The binder covers the face of a β-sheet on its target, a putative transcriptional regulator with CopG/Arc/MetJ DNA-binding and metal-binding domains from Methanoregula formicica. This surface is largely nonpolar, bordered by charged residues and by an exposed edge strand that runs beside a helix. The sequence used may represent only one domain of the protein.

Target sequence: MGNRLNQWKDGGCNAMKVQQEQRGAMTVIYDYSQKSVWLTLEHVQHRYSGIIRASVRSQMTENLGMVVMLLKGQDDQCASLLEQLKAKKGVRSVNLTVIPPEQ

Starting sequence of the 84-residue minibinder: QPKSQAKKVLKTVLELIKEFQKYLKDHKQVIKFKKFIKIIYILLDGIDDEEVEFEYVNDPDKGKISLEIYLGGNKYKITVFKKQ

The binder lays its first two helices over the sheet, near target Ala25, Val68, Leu70 and Ile99, while its third strand pairs with the target's backbone at Arg53, Ser55 and Arg57. All structures and outcomes here reflect a computational prediction of the interface, not a laboratory measurement. Each design is made by editing the current lead, the best binder so far, and is compared with it.

## Design 1: I78M

I78M, in the binder's third strand, ranks far worse than the starting design. Ile78 rests against target Val56, whereas the methionine variant cannot be placed reliably on the target. A β-branched side chain may support the paired strand better than a long, flexible one.

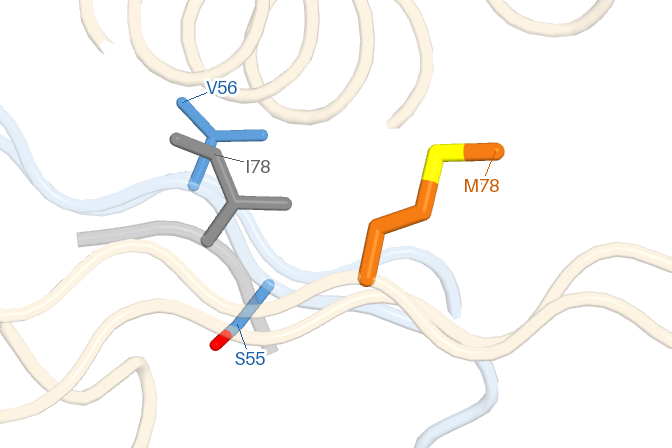
I78M laid onto the earlier pose, with the old side chain in gray, the new one in orange, and target Ser55 and Val56 in blue. The close-ups each come from a single predicted structure, whose polar contacts are dashed; the text follows the consensus of the predictions, so the two can differ.

## Design 2: F20H

In the first helix, F20H is predicted to weaken binding. Phe20 lies against target Arg23, Gly24, Leu70, Leu71 and Ile99. Histidine adds a hydrogen bond to the Leu71 backbone but gives up the packing against both leucines, and binder Phe36 loses target Met66. The new bond apparently does not repay the nonpolar contact lost with a smaller, more polar ring.

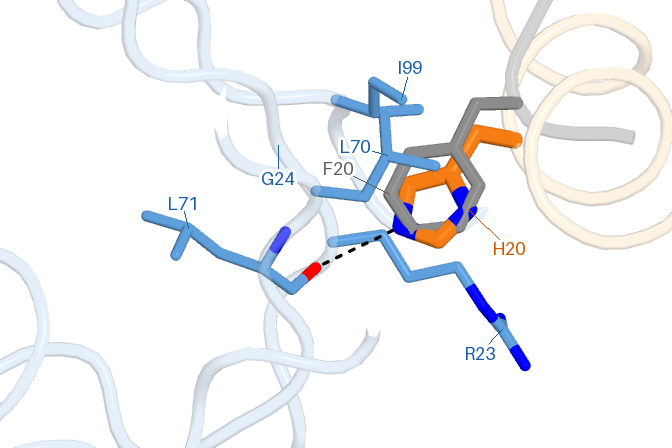
F20H among target Arg23, Gly24, Leu70, Leu71 and Ile99.

## Design 3: E19W

E19W, one position earlier in that helix, is predicted to boost binding. Glu19 forms a salt bridge with target Arg23, and tryptophan instead lies against the same arginine. A broad aromatic ring suits arginine's flat, charged end and may offer more than an ion pair that competes with water. This design becomes the current lead.

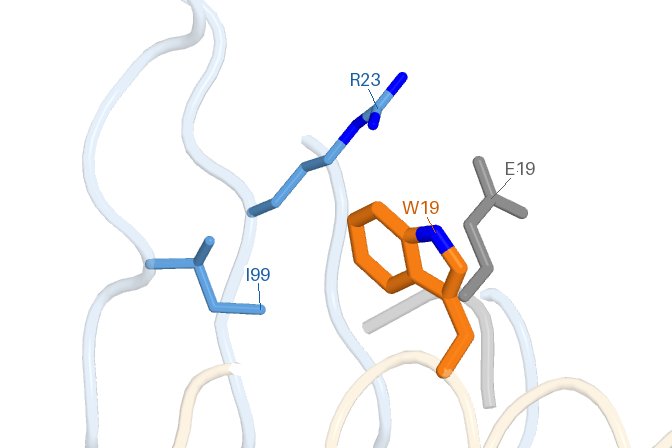
E19W beside target Arg23 and Ile99.

## Design 4: K82N

With K82N, in the binder's C-terminal loop, predicted binding is weaker. Neither lysine nor asparagine keeps a consistent contact with the target, so the contacts do not explain the result. Lys82 stays.

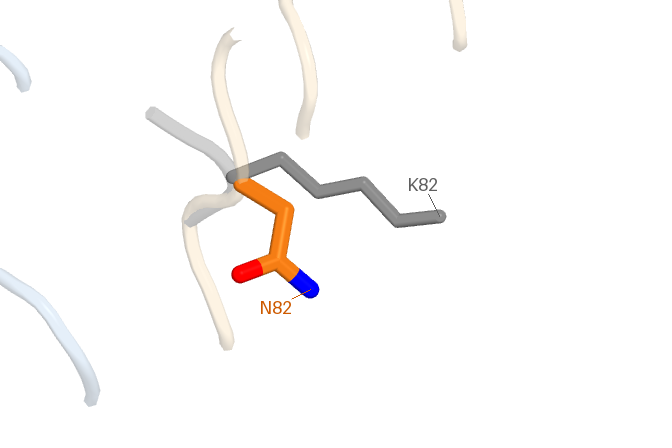
K82N, with no target residue near enough to be drawn.

## Design 5: F36L

F36L, in the second helix, is predicted to destabilize the complex. Phe36 spans target Val56, Met66, Val67 and Val68, but leucine reaches only Val56 and Val68. Binder Lys75 and Lys77 also lose contact with target Trp38. Although leucine is hydrophobic, it seems too small to cover this patch.

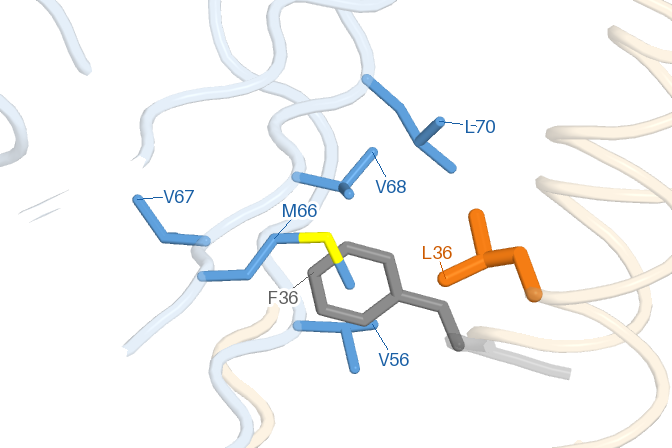
F36L over target Val56, Met66, Val67, Val68 and Leu70.

## Design 6: K35V

The neighboring edit K35V ranks far worse. Lys35 leans on target Met66, and with valine the prediction settles on no dependable arrangement of the complex. Valine's shorter reach, missing charge and low helix propensity are all possible causes.

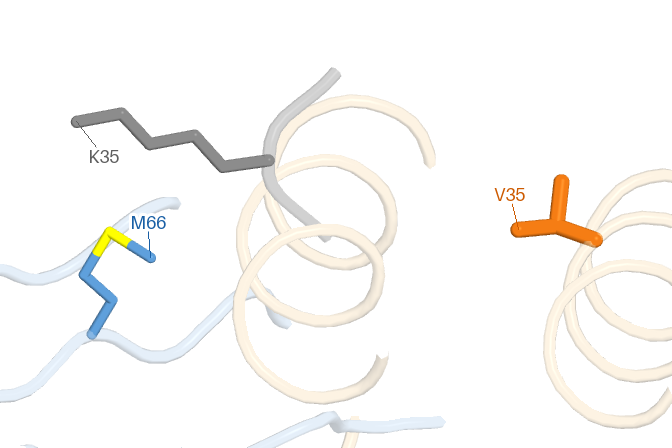
K35V laid onto the earlier pose, next to target Met66.

## Design 7: F20Y

Back in the first helix, F20Y is predicted to strengthen binding. In the current lead, Phe20 contacts target Arg23, Gly24, Leu70 and Ile99. Tyrosine keeps these, reaches Leu71 and hydrogen-bonds to its backbone. Binder Lys32 also gains contact with target Met66, and binder Phe36 with target Ser58. Tyrosine appears to supply the bond seen with histidine without sacrificing the larger ring's packing. F20Y is carried forward with E19W.

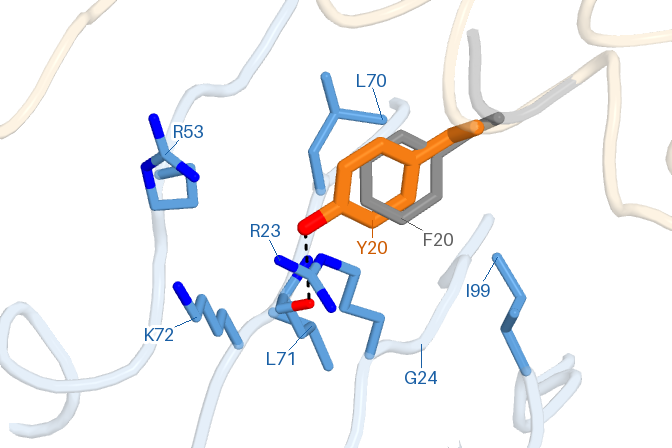
F20Y among target Arg23, Gly24, Leu70, Leu71 and Ile99.

## Design 8: F36L and I39F

Together, the second-helix edits F36L and I39F are predicted to diminish binding sharply. Phe36 now covers target Val56, Ser58, Met66 and Val68, of which leucine retains only Val56. Ile39 grazes target Ser58, while Phe39 finds no lasting partner. Binder Leu16 gains contact with target Arg53, but binder Gln29 loses its hydrogen bond to the target's Ala25 backbone and its packing against Thr27. A ring at position 39 does not seem to replace the one removed at 36.

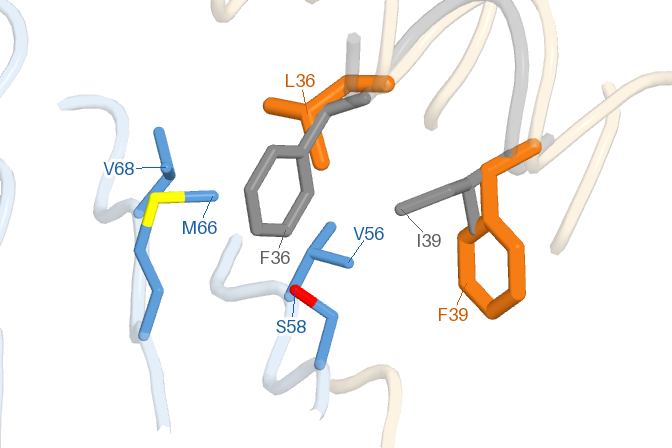
F36L and I39F near target Val56, Ser58, Met66 and Val68.

## Design 9: T79Q

Predicted binding is much weaker with T79Q, in the third strand. Glutamine keeps threonine's backbone pairing with target Ser55 and adds a further hydrogen bond to that residue. However, packing is lost between binder Lys77 and target Arg57, and between binder Gln29 and target Thr27. As at position 78, β-branching may matter here, perhaps more than an extra polar contact.

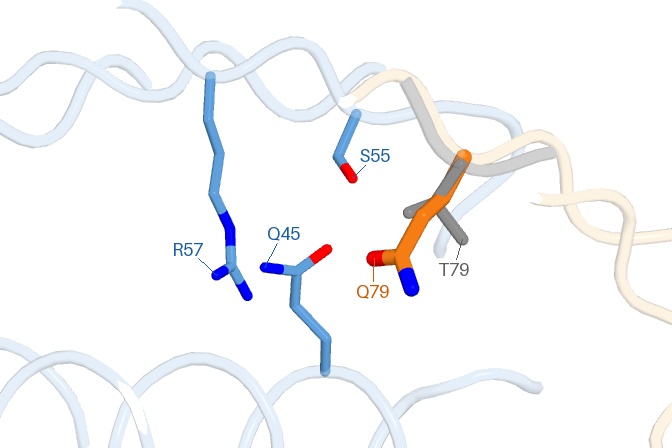
T79Q beside target Gln45, Ser55 and Arg57.

## Design 10: Y20E

Y20E, in the first helix, ranks far worse. Glutamate forms salt bridges with target Arg23 and Arg53 and still touches Leu70 and Ile99. It loses tyrosine's packing against target Arg23, Gly24 and Leu71, along with the backbone hydrogen bond. Despite the flanking arginines, this site appears to favor a large ring over a complementary charge.

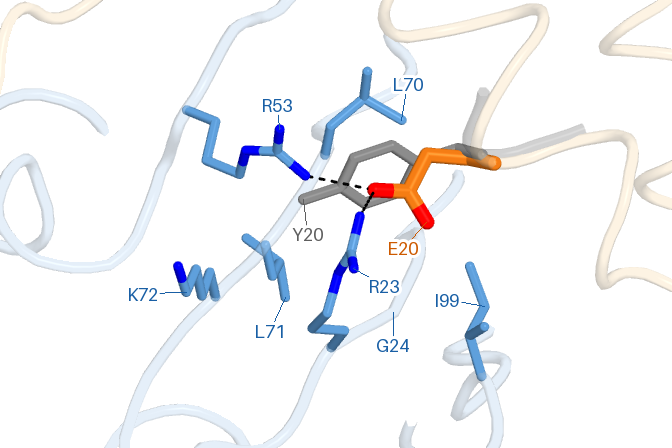
Y20E with target Arg23, Arg53, Leu70, Leu71 and Ile99.

## Design 11: I39L

I39L, in the second helix, is predicted to destabilize the complex greatly. Both isomers only brush target Ser58, so the local contact explains little. Farther away, binder Gln29 loses its hydrogen bonds to target Thr97 and the Ala25 backbone, and its packing against Thr27. The altered side-chain shape may shift how the helix sits.

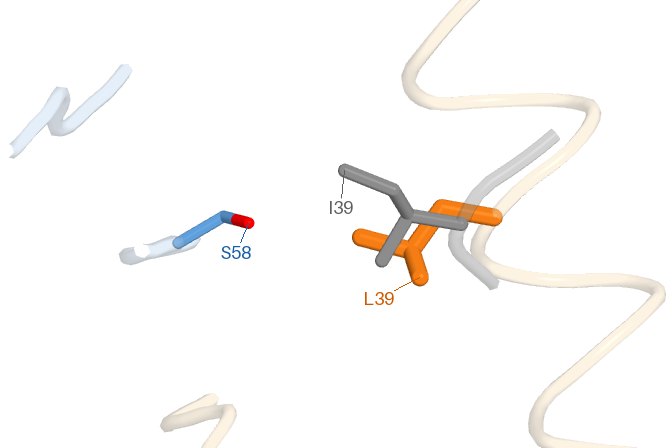
I39L near target Ser58.

## Design 12: F33W and Y76D

Combining F33W in the second helix with Y76D in the third strand makes predicted binding far weaker. Phe33 sits on target Ala25, Val68 and Leu70, and binder Tyr76 on target Ser58. The variant has no trustworthy bound structure. Tryptophan could crowd the sheet, and aspartate could remove packing and unsettle the strand, but their effects cannot be separated.

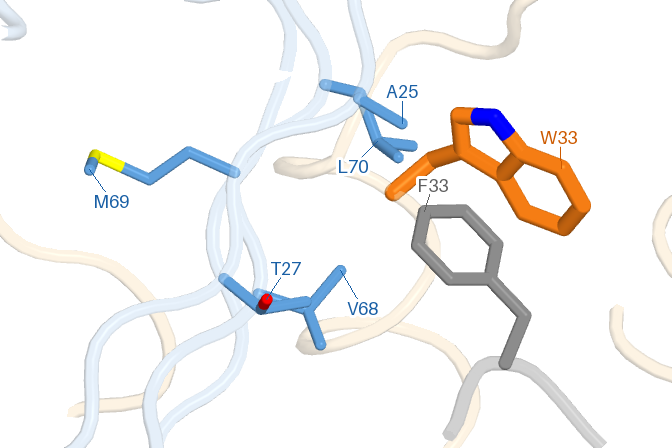
F33W laid onto the earlier pose, over target Ala25, Thr27, Val68 and Leu70.

## Design 13: I17V and F81D

I17V in the first helix and F81D in the third strand together rank far worse. Ile17 contacts target Leu70, while binder Phe81 lies against target Ser49 and Ile52 and pairs with the Arg53 backbone. The variant's position on the target is uncertain. Putting a charge in place of the ring is plausibly costly, though the shorter valine may also contribute.

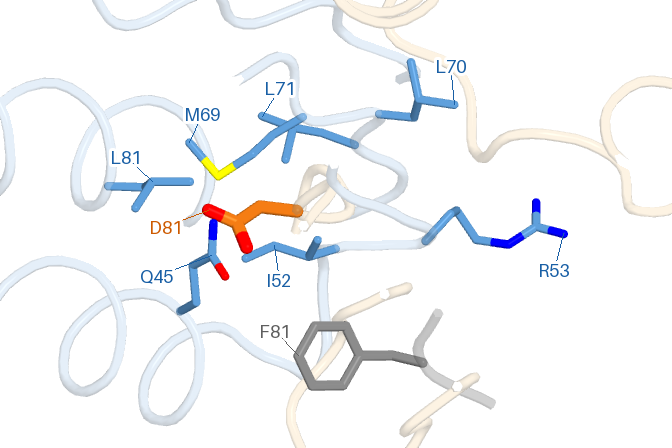
F81D laid onto the earlier pose, near target Gln45, Ile52 and Arg53.

## Design 14: L24R

L24R, in the loop after the first helix, is predicted to weaken binding substantially. Leu24 nestles against target Ala25, Thr97 and Ile99, and the arginine variant yields no well-defined complex. This uncharged patch probably accommodates a long, charged side chain poorly.

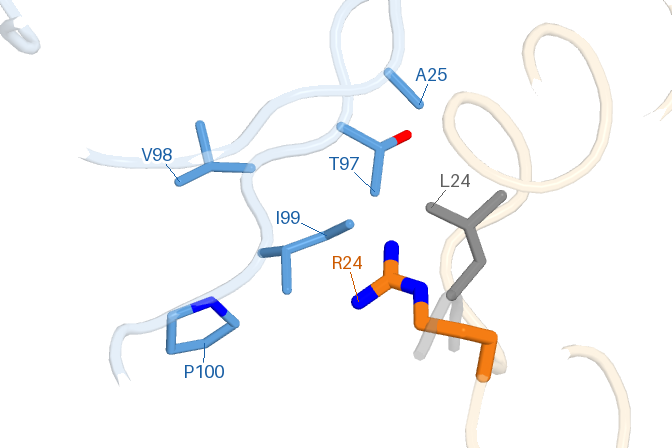
L24R laid onto the earlier pose, beside target Ala25, Thr97 and Ile99.

## Design 15: K77E

The third-strand charge reversal K77E ranks worse. Lys77 forms a salt bridge with target Glu42 but lies near the like charge of target Arg57. Glutamate bridges to Arg57 instead, keeping the packing and backbone pairing with it, while binder Gln29 loses its packing against target Thr27. The link to Glu42 may be worth more than relieving the repulsion.

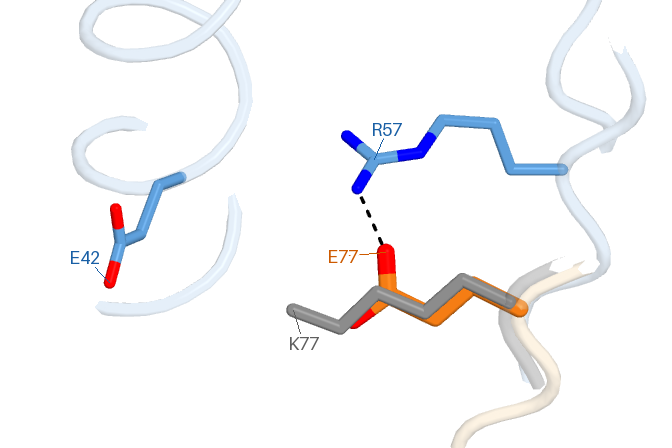
K77E with target Glu42 and Arg57.

## Design 16: V13M and I40A

V13M in the first helix and I40A in the second are jointly predicted to diminish binding greatly. Val13 lightly touches target Ala54 and Val56, and binder Ile40 rests on that same valine. No reliable placement emerges for the variant. Adding bulk to one helix and removing it from the other may disturb the binder's core as well as the interface, though neither edit is tested alone.

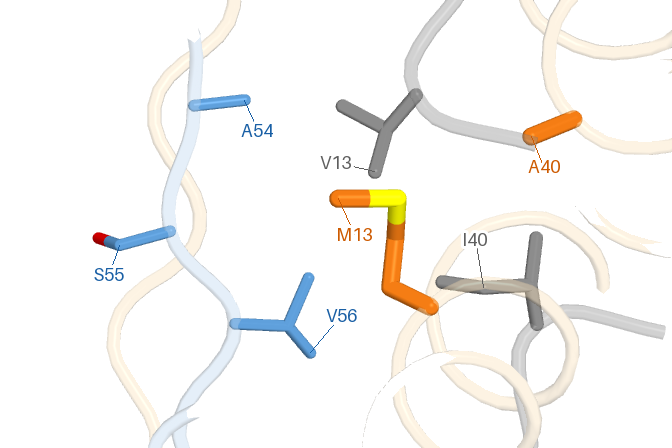
V13M and I40A laid onto the earlier pose, near target Ala54, Ser55 and Val56.

## Design 17: F81Y and Q84N

Predicted binding is stronger with F81Y in the third strand and Q84N at the C-terminus. Tyr81 preserves phenylalanine's contacts with target Ser49, Ile52 and the Arg53 backbone, and adds a hydrogen bond to target Gln45. Gln84 has no persistent partner, whereas Asn84 hydrogen-bonds to the target backbone at Ser49 and Ile52 and lies against Ile52 and Arg53. Binder Tyr20 also gains contact with Arg53. Either edit or both could account for the gain, and both join the current lead.

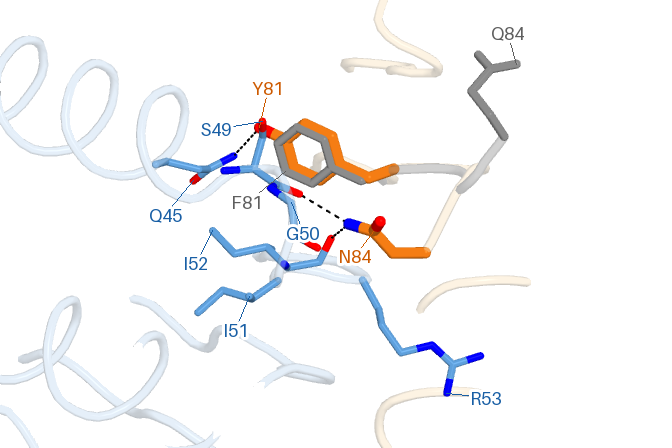
F81Y and Q84N near target Gln45, Ser49, Ile52 and Arg53, with the old binder laid onto the new pose.

## Design 18: K62Y and K82N

The loop edits K62Y and K82N leave predicted binding essentially unchanged. Tyr62 meets target His46 more fully than lysine does, and position 82 still has no regular partner. Meanwhile, binder Asn84 loses its hydrogen bonds to the target backbone, and binder Tyr20 loses target Arg53. The gains and losses may cancel, and neither edit is kept.

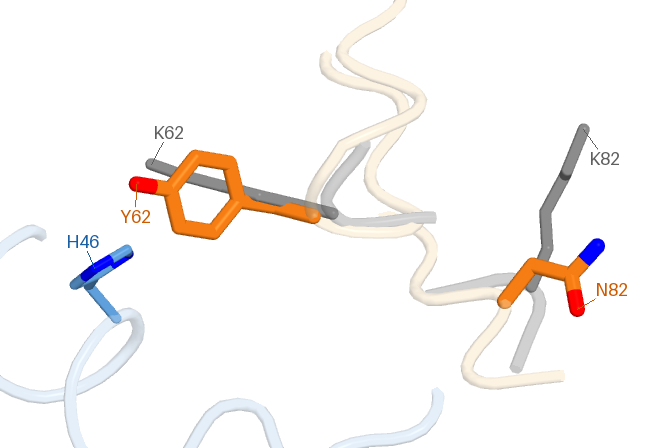
K62Y and K82N, shown with target His46.

## Design 19: I17F and V80K

I17F in the first helix, paired with V80K in the third strand, ranks far worse. Phe17 presses against target Val56, Val68 and Leu70, which isoleucine only skims. Lys80, like valine, makes marginal contact with target Ala54 and Arg53. However, binder Tyr20 loses target Arg23, and binder Gln29 loses its bond to the target's Ala25 backbone and its packing against Thr27. The larger ring may displace neighboring contacts, or the lysine may disturb the strand.

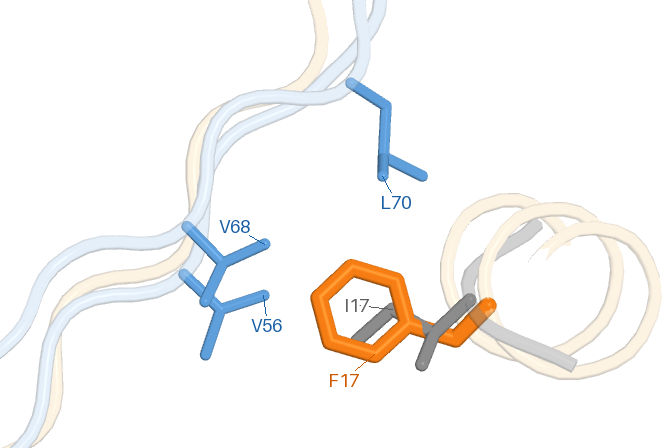
I17F over target Val56, Val68 and Leu70.

## The final design

Design 17 is the best overall. It carries E19W, F20Y, F81Y and Q84N, ranks far better than the starting design, and has a confidently predicted interface.

Final sequence: QPKSQAKKVLKTVLELIKWYQKYLKDHKQVIKFKKFIKIIYILLDGIDDEEVEFEYVNDPDKGKISLEIYLGGNKYKITVYKKN

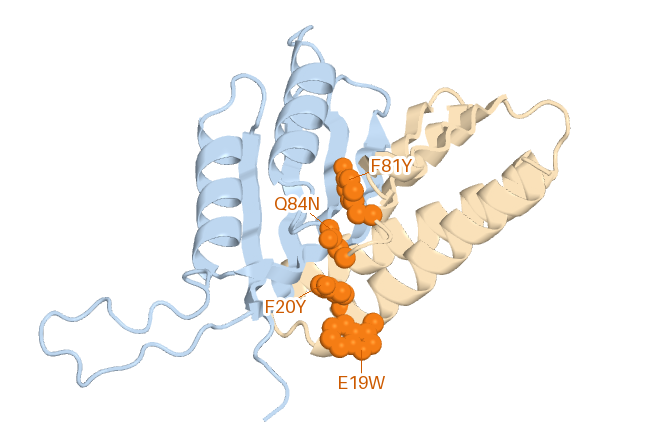
The final complex, with the target in pale blue, the binder in pale orange, and side chains changed from the start as orange spheres.

## What the target wants from a binder

On the sheet face, the predictions favor broad nonpolar coverage: phenylalanine at binder position 36 over target Val56, Met66 and Val68, and leucine rather than arginine at 24. Binder Phe33 also covers this face, although it is only changed alongside another edit. Near target Arg23, aromatic rings are preferred to glutamate, with tryptophan at binder position 19 and tyrosine at 20, where it combines packing with a bond to the target's Leu71 backbone. Binder Gln29 provides a polar anchor to target Ala25, Thr27, Asn95 and Thr97. It is never edited, but its contacts erode in several lower-ranking designs.

Along the edge strand, the predictions favor backbone pairing supported by the binder's β-branched Ile78 and Thr79, with Lys77 reaching target Glu42. Binder Tyr81 and Asn84, favored as a pair, extend the hydrogen bonding to target Gln45 and the loop that follows.

The predictions argue against shrinking the rings at binder positions 20 and 36, placing charges where nonpolar side chains pack, and trading existing packing for a new hydrogen bond or salt bridge. They also favor keeping binder Lys35, Ile39 and Lys82, which are sensitive despite having little or no target contact. New polar contacts fare best when the packing around them is preserved.